An antibody Fv against a Bacillus AbrB/MazE/SpoVT family protein

The surface this antibody Fv covers is a patch of β-strands and adjoining loops, together with the N-terminus, on an AbrB/MazE/SpoVT family DNA-binding domain-containing protein from Bacillus. Nothing here has been measured: the structures and all effects on binding are computed.

Target sequence: MTIIKKIDKNGQITIPKDMLRELNFKDGLFVSVYRRQHLIIIEQKVNDAVSQCVLRNGRVSVPVELRYLLKIDNFTRLEVNVCLSTQKVFIKPLLQ

Starting Fv: VH: EVQLQQSGAELVRPGALVKLSCKASGFTFTDYSIHWVKQRPEQGLELIGWINPGNGYTIYDPKFQDKASITADTSSNTAYLQLSSLTSEDTAVYYCARPKDIALGYWGQGTTLTVSS VL: DIKMTQSPSSMSASLGESVTITCKASRDIYRVLSWYQQKPWKSPKTLIYYTSYLDDGVPSRFSGSGSGQDYSLTISSLESDDTATYYCLQLYSKIATFGSGTKLELK

Predicted complex (target, then binder):
């Protein structure tokens, strides 16, 4: 299942609760958020004392660098998908 | 460099139990799921299941639910596949694999298991 | 529980030709599909992830496409090194499922 989302004013995206449940991702999980080609990939980073990315209240911040590279603003439609087998959420910006 | 080093070949009798290992290096073990894949001679690839070592979450293909047990030891960065009640159908090469992007991108070298009477 | 029907099971082709291998899923997998090449006695190697993205170091003569339930891998300008077995893998569900494989031989 894919879901269309937009980034909020604080640069965060809300991951659907159904996807988080299927991943068994809990609130407070540290995550890595990075770009591969035109995709943003979100994956767990369990023990990271230096990470500033955390899953909180179903939300994850998308780094400003990625938003610049992919030209994402508050109106950009973002296709959110999940890879349950590899434990990842990934996001594809849609053309505006 | 990401590496998955698997244990050596096994020759076992029917009815026995075996535990295969997959030692991870070059990445944070608790950050990635570890998958086990079976390949019988001249046949295709079958997923057995996987474990998320970060939280212990483990998933099995129903075909292997009563055959396989997947565990991980975070102190040694090693994943294990235990196979029980071995039969000739369990003779295969067993791979461990780790995700890269949206694929299983890193693979161990495989462990050959032969079940022979 | 998602079945992957891969075809053909085997094929022969000449150097320089193009071939297409198909995988059909029993339900929508939302493009969460990867392609692998496996040579005898070797571990599988990723070619393509998320339907159409080439993995690092994979030549552009490999391409992937598809959506919904229907996916394909095309190998153009075939080289002798392309002799291998090819597999698709859906990664959408908790239990990933491989296609049955396609043996490709170069004449």
């Amino acid at each position: 299942m894919t879901i269309i989302k937009k980034i909020d004013k604080n640069g965060q995206i809300t991951i659907p609760k159904d996807m988080l449940r299927e991943l068994n991702f809990k609130d407070g999980l540290f995550v890595s958020v990075y770009r591969r080609q035109h995709l943003i990939i979100i994956e767990q980073k369990v023990n990271d004392a230096v990470s500033q990315c955390v899953l909180r209240n179903g939300r994850v911040s998308v780094p400003v660098e990625l938003r610049y590279l992919l030209k994402i603003d508050n109106f950009t439609r973002l296709e959110v998908n999940v890879c349950l087998s590899t434990q990842k959420v990934f996001i594809k910006p849609l053309l505006q | 460099e990401v590496q998955l080093q698997q244990s050596g070949a096994e020759l076992v009798r029917p009815g026995a139990l075996v535990k295969l290992s997959c030692k991870a290096s070059g990445f944070t073990f608790t950050d990635y799921s570890i998958h086990w894949v079976k390949q019988r001679p001249e046949q295709g690839l079958e997923l057995i299941g996987w474990i998320n070592p970060g939280n212990g979450y483990t998933i099995y293909d129903p075909k292997f639910q009563d055959k396989a047990s997947i565990t991980a030891d975070t102190s040694s960065n090693t994943a294990y596949l235990q196979l029980s009640s071995l039969t000739s159908e369990d003779t295969a090469v067993y791979y461990c694999a780790r995700p890269k992007d949206i694929a299983l991108g890193y693979w161990g070298q495989g462990t050959t298991l032969t079940v022979s009477s | 529980d998602i079945k992957m029907t891969q075809s053909p099971s085997s094929m022969s082709a000449s150097l320089g030709e193009s071939v297409t291998i198909t995988c059909k899923a029993s339900r929508d997998i939302y493009r969460v599909l990867s392609w692998y090449q496996q040579k005898p006695w070797k571990s599988p190697k990723t070619l393509i992830y998320y339907t159409s993205y080439l993995d690092d170091g994979v030549p552009s003569r490999f391409s992937g496409s598809g959506s919904g339930q229907d996916y394909s891998l095309t190998i153009s300008s075939l080289e002798s090194d392309d002799t291998a077995t090819y597999y698709c893998l859906q990664l959408y569900s908790k239990i990933a499922t491989f296609g049955s494989g396609t043996k490709l031989e170069l004449k």

Numbering is sequential along each chain. Antibody residues are marked heavy or light, and all others belong to the target. At the outset, heavy CDR-H1 lies along Glu43 to Asn47, CDR-H3 reaches Arg36 and the hydrophobic Cys83 and Phe90, and light CDR-L3 meets the loop around Ser85.

The heavy I102L + light Y30L + light L91R variant's predicted engagement with the target fades sharply from that of the starting design. Heavy Ile102 in CDR-H3 rests on Cys83 and Phe90, light Tyr30 in CDR-L1 covers Met1 and Thr2, and light Leu91 in CDR-L3 lies against Cys83, Ser85 and Thr86. The variant has no reliable pose. A long, charged arginine may not fit beside that uncharged loop, but the substitutions cannot be separated.

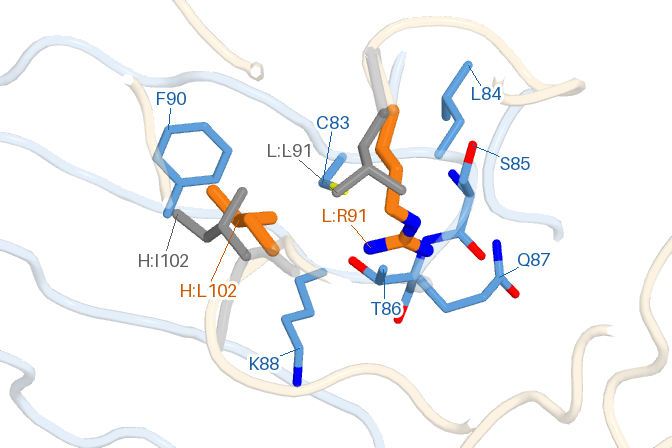
Light L91R and heavy I102L, laid onto the earlier pose near Cys83, Ser85, Thr86 and Phe90, with old side chains gray, new ones orange and target residues blue. Throughout, dashed lines are the polar contacts of just the one model drawn; some don't hold up in repeat predictions, and the text doesn't count them.

For light Y49R + Y53Q, the takeaway is that predicted binding deteriorates. Light Tyr49, a framework residue, hydrogen-bonds to Gln37, whereas arginine puts a positive charge near Arg36, which probably repels it. In CDR-L2, light Gln53 keeps the tyrosine's contact with Gln37 but loses Leu39, and CDR-L3 loosens at Ser85 and Met1. The starting design remains the running best.

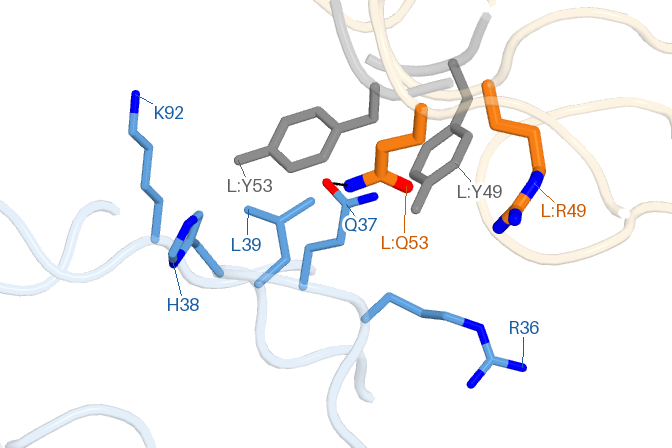
Light Y49R and Y53Q beside Arg36, Gln37 and Leu39.

With heavy N55S + heavy I102F + light Y50N, modelled binding is greatly diminished. Heavy Phe102 adds Ile41 and Lys88 to the isoleucine's contacts, but in CDR-L2 light Asn50 only grazes Leu39 and Phe90, which the tyrosine covers. A small amide is probably a poor partner for those hydrophobic side chains. Heavy Ser55 in CDR-H2 gives up a marginal touch on Asn24, and heavy Asn52 loses its hydrogen bond to Gln87.

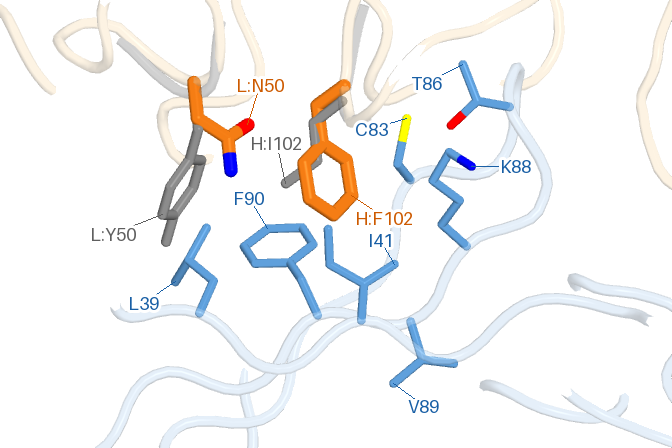
Heavy I102F and light Y50N among Leu39, Ile41, Cys83, Lys88 and Phe90.

The light Y30A + L91G variant's engagement is predicted to intensify. Light Ala30 gives up the tyrosine's packing on Met1 and Thr2 but keeps the backbone hydrogen bond to Asn81. Light Gly91 trades the leucine's packing for main-chain hydrogen bonds with the backbone of Leu84 and Ser85. Heavy Asp101 also gains a hydrogen bond to Tyr34, and the backbone of heavy Ile102 gains one to Thr86, although some heavy-chain packing on Glu43 and Ser85 is lost. Removing the leucine plausibly lets the loops come closer, but neither substitution is tested alone. Both carry forward in the new running best.

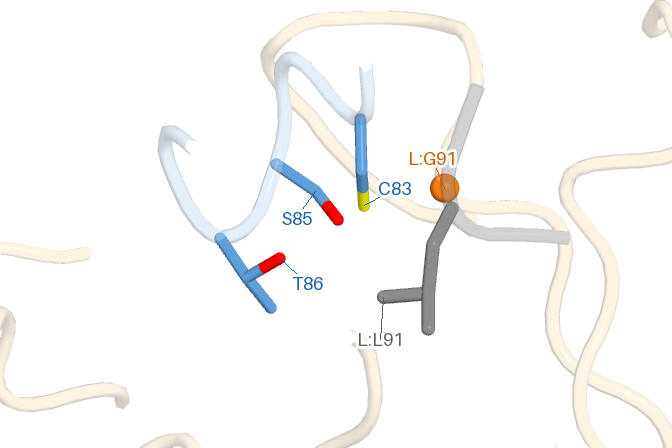
Light L91G next to Cys83, Ser85 and Thr86.

Heavy P99R + light Y50N makes predicted binding deteriorate badly, leaving no dependable pose. In the running best, heavy Pro99 of CDR-H3 sits on Thr86, and light Tyr50 covers Leu39 and Phe90 while hydrogen-bonding to Glu79. Arginine would bring bulk and positive charge toward Lys88, and asparagine again removes the aromatic ring, so either could be responsible.

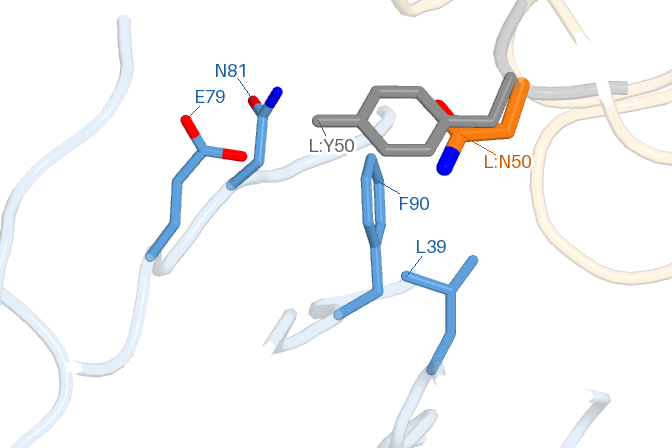
Light Y50N, laid onto the earlier pose, with Leu39, Glu79, Asn81 and Phe90.

Computed binding is greatly diminished by heavy D31F + heavy Y32K + light V32Y, and this variant also lacks a trustworthy pose. Heavy Asp31 in CDR-H1 forms a salt bridge with Lys45 and hydrogen-bonds to the Val46 backbone, and a phenylalanine side chain can do neither. Heavy Tyr32 only brushes Glu43, Gln44 and Lys88. In CDR-L1, tyrosine may be too large for the place light Val32 occupies on Cys83.

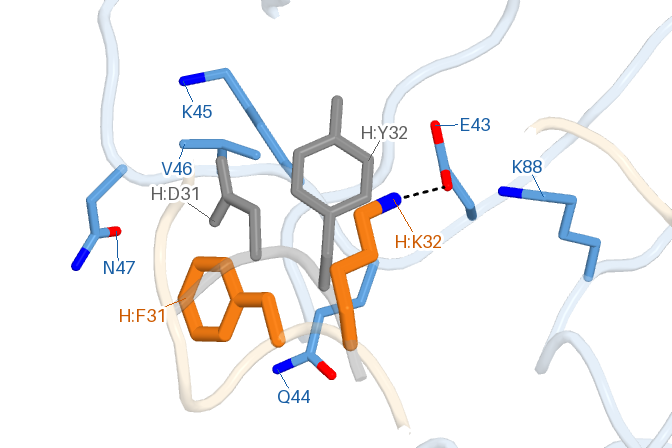
Heavy D31F and Y32K with Glu43, Gln44, Lys45, Val46 and Lys88.

The heavy P99D + D101E variant's engagement likely fades in the model. Heavy Asp99 stays on Thr86 and adds a salt bridge to Lys88. Heavy Glu101 keeps the salt bridge to Arg36 and bonds to Thr86 through its backbone, but it packs against Tyr34 where the aspartate makes a hydrogen bond. The bonds from heavy Asn52 to Gln44 and heavy Ile102 to Thr86 disappear. The extra charge pair apparently does not pay for the disturbance.

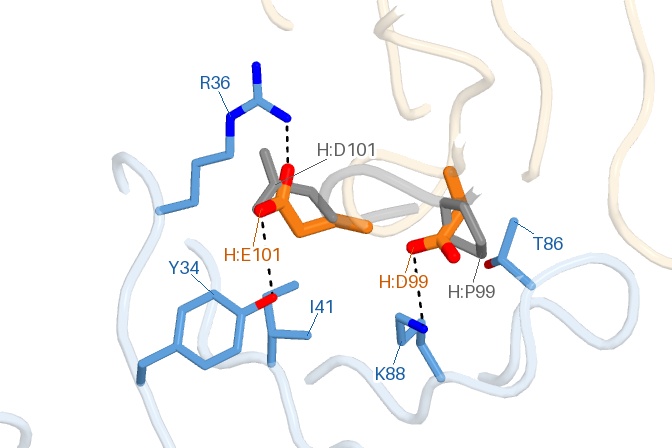
Heavy P99D and D101E with Tyr34, Arg36, Ile41, Thr86 and Lys88.

For light Y53H + S93L, the prediction is that binding deteriorates severely. Light His53 keeps Leu39 but loses the tyrosine's packing on Gln37. In CDR-L3, light Leu93 preserves the serine's main-chain hydrogen bond with Ser85, and heavy Ile102 picks up Lys88. These modest changes do not explain so large a drop.

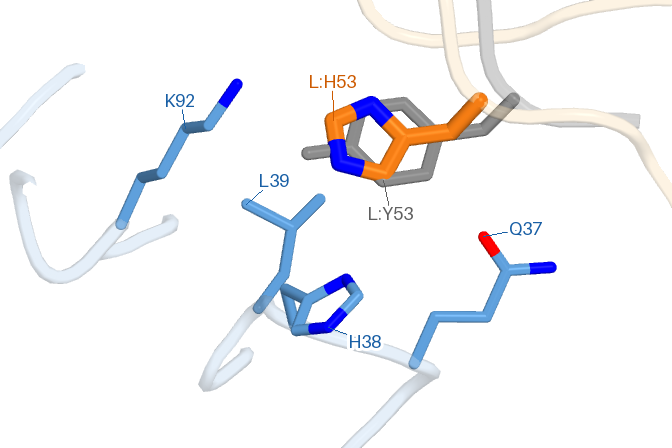
Light Y53H beside Gln37, His38 and Leu39.

Modelled binding is diminished by heavy P99D + light A30N + light A96P. Heavy Asp99 again pairs with Lys88, light Asn30 adds a side-chain hydrogen bond to Asn81, and light Pro96 in CDR-L3 presses on Ser85, which the alanine hardly reaches. However, light Gly91 and light Ser93 lose their main-chain bonds with Ser85, and heavy Asp101 replaces heavy Ile102 as the backbone partner of Thr86. The new contacts seem to be worth less than the backbone pairing lost.

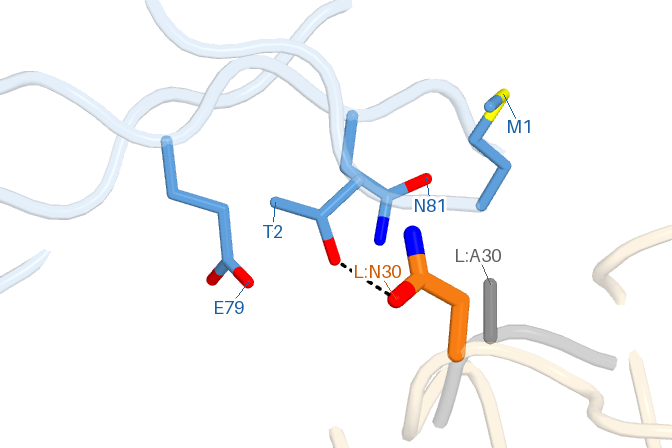
Light A30N near Met1, Thr2 and Asn81.

The heavy T28V + light K94T variant's predicted engagement fades. Heavy position 28 in CDR-H1 has no consistent target contact with either side chain. Light Lys94 in CDR-L3 lies against Leu84, while the shorter threonine only skims Leu84 and Ser85. Losing the lysine's long aliphatic stem is the likelier cause, though it is not isolated.

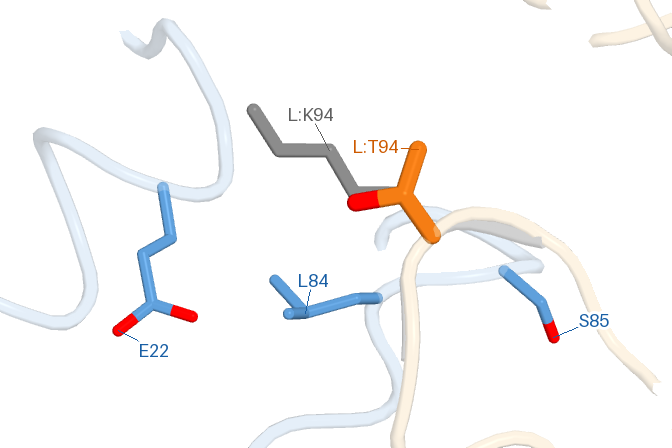
Light K94T with Glu22, Leu84 and Ser85.

The takeaway for heavy K100E + light V32L is a steep deterioration in computed binding. In CDR-H3, heavy Glu100 turns the lysine's like-charge encounter with Arg36 into a salt bridge, and light Leu32 stays on Cys83 as the valine does. Yet despite some new contacts nearby, the hydrogen bonds from heavy Asn52 to Gln44, heavy Asp101 to Tyr34 and heavy Ile102 to Thr86 are lost. The larger leucine or the reversed charge may shift how the heavy chain sits.

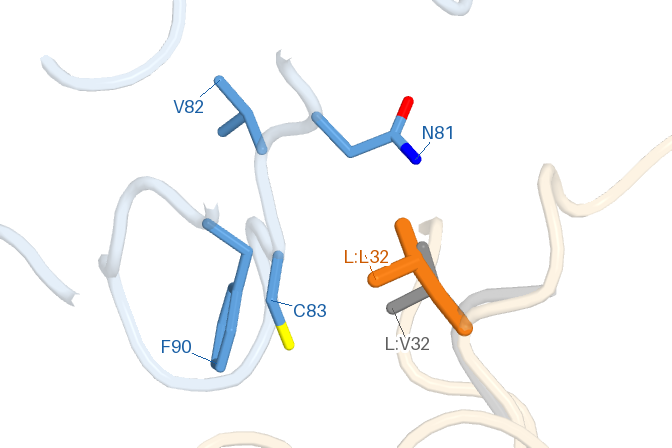
Light V32L near Asn81, Cys83 and Phe90.

With heavy I102E + light Y53F, predicted binding is much diminished. Heavy Glu102 still lies on Cys83 and Phe90, but putting a carboxylate on that hydrophobic patch is probably costly. Its backbone bond to Thr86 is gone, as are the heavy-chain hydrogen bonds to Gln44 and Tyr34. Light Phe53 keeps Gln37 and Leu39 and adds His38, so the glutamate is the stronger suspect.

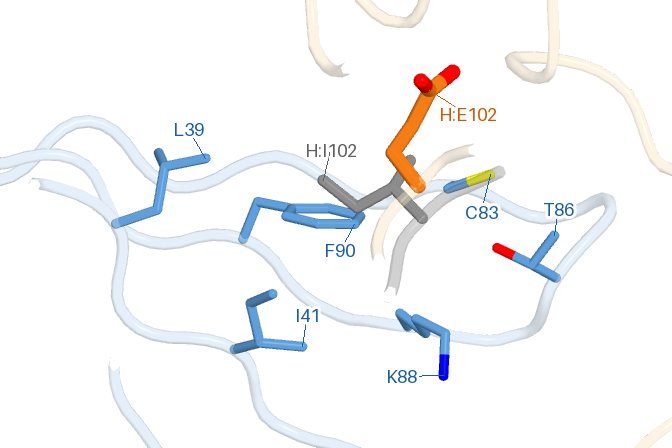
Heavy I102E with Ile41, Cys83, Thr86 and Phe90.

The light S93V + A96I variant's engagement is expected to fade markedly. Light Val93 loses the serine's main-chain bond with Ser85, while light Ile96 packs on Ser85 more closely than the alanine does. Heavy His35 and heavy Trp50 also close on Ser85, but light Gly91 loses its bond there and heavy Ile102 its bond to Thr86. As in the variant containing light A96P, added bulk seems to displace backbone hydrogen bonds.

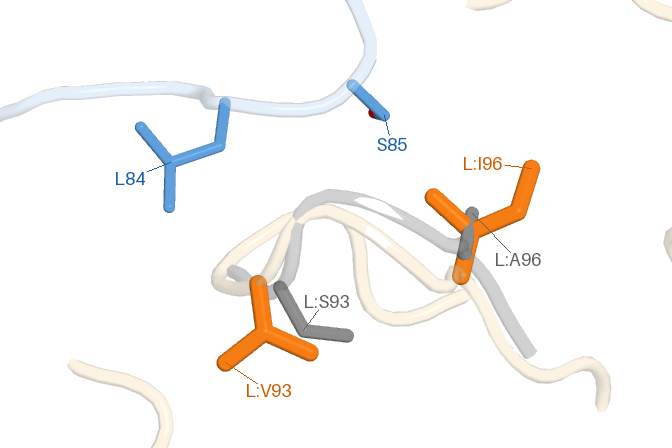
Light S93V and A96I against Leu84 and Ser85.

For heavy W50L + heavy G54L + light Y92I, modelled binding deteriorates drastically, and no convincing pose emerges. In CDR-H2, heavy Trp50 lies on Gln87 and heavy Gly54 just reaches Val46. In CDR-L3, light Tyr92 covers Met1 and hydrogen-bonds to its backbone. Aliphatic replacements remove both rings and the hydroxyl, and leucine may strain the loop where the glycine sits. The blame cannot be apportioned.

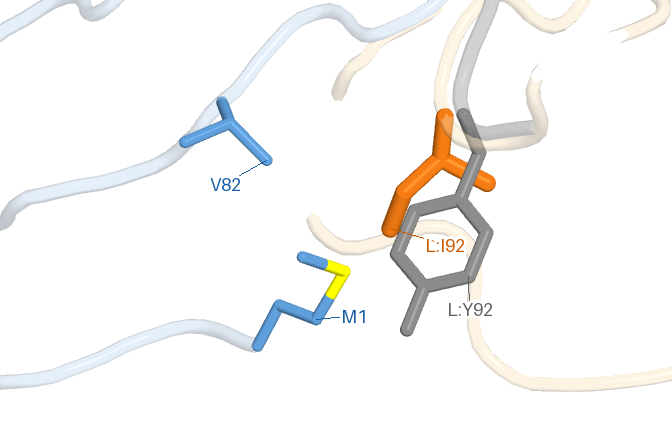
Light Y92I near Met1 and Val82.

Predicted binding is strongly diminished by heavy W50H + G54I + Y57S, all in CDR-H2. Heavy His50 loses the tryptophan's contact with Gln87 and barely reaches Ser85. Heavy Ile54 gains packing on Val46, and heavy position 57 has no stable contact before or after. The heavy-chain hydrogen bonds to Gln44, Tyr34 and Thr86 are lost. This variant and the previous one both replace the tryptophan and the glycine, so either or both may matter.

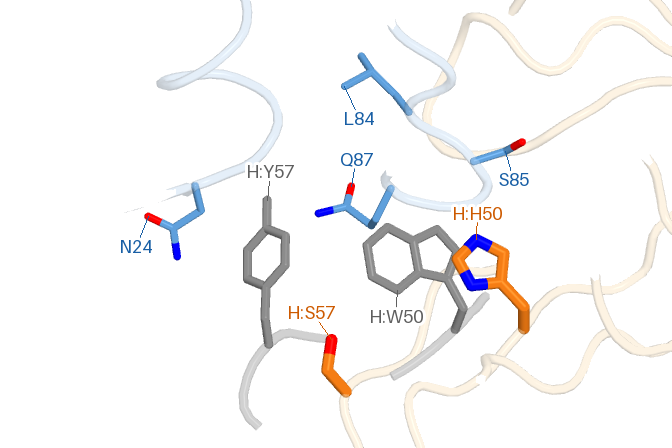
Heavy W50H and Y57S with Asn24, Ser85 and Gln87.

The light A30D + Y49Q + D56A variant's engagement is predicted to intensify. Light Asp30 keeps the backbone bond to Asn81 and, unlike the alanine, packs on Met1 and hydrogen-bonds to its backbone. A carboxylate plausibly suits the positively charged N-terminus. Light Gln49 gives up the tyrosine's hydrogen bond to Gln37, and light Ala56 in CDR-L2 gives up a salt bridge to Arg36. Those contacts appear dispensable in this combination, though no substitution can be credited alone. All three are kept in the new running best.

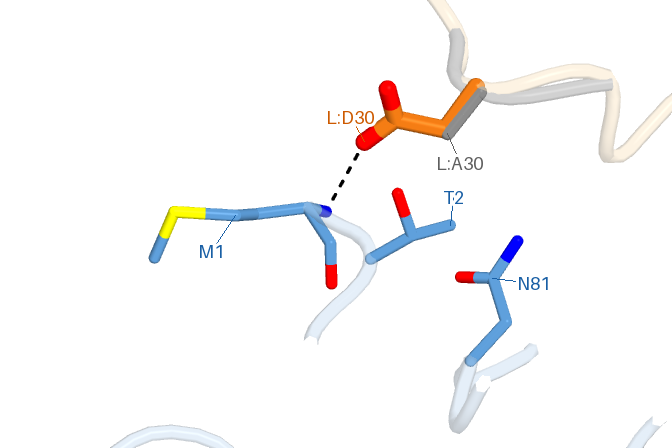
Light A30D beside Met1, Thr2 and Asn81.

That variant is the best of the run, with a confidently modelled interface and predicted binding far better than the starting design's. It differs from the start by light Y30D + Y49Q + D56A + L91G.

Final Fv: VH: EVQLQQSGAELVRPGALVKLSCKASGFTFTDYSIHWVKQRPEQGLELIGWINPGNGYTIYDPKFQDKASITADTSSNTAYLQLSSLTSEDTAVYYCARPKDIALGYWGQGTTLTVSS VL: DIKMTQSPSSMSASLGESVTITCKASRDIDRVLSWYQQKPWKSPKTLIQYTSYLDAGVPSRFSGSGSGQDYSLTISSLESDDTATYYCLQGYSKIATFGSGTKLELK

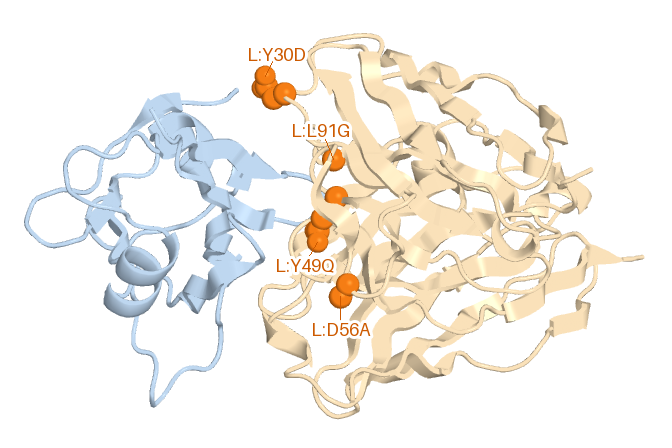
The final complex, with the target pale blue, the antibody pale orange and side chains that differ from the start as orange spheres.

For this target, the predictions favor backbone pairing with the Leu84 to Thr86 loop, supported by small residues at light Gly91, light Ser93 and light Ala96. They favor compact hydrophobic side chains on Cys83, at heavy Ile102 and light Val32, and aromatic rings over Leu39, Phe90 and Gln87, from light Tyr50, light Tyr53 and heavy Trp50. Around these, short acids suit the positive charges: heavy Asp31 at Lys45, heavy Asp101 at Arg36 and light Asp30 at the N-terminus. Light Lys94 supplies the reach to Leu84, and light Arg31 pairs with Glu79.

Since every variant combines substitutions, these preferences are inferences. The predictions argue against bulk near Ser85, charge on the Cys83 and Phe90 patch, and added positive charge beside Arg36. They also discourage gaining a salt bridge or extra packing at the expense of the hydrogen bonds to Tyr34, Gln44, Ser85 and Thr86.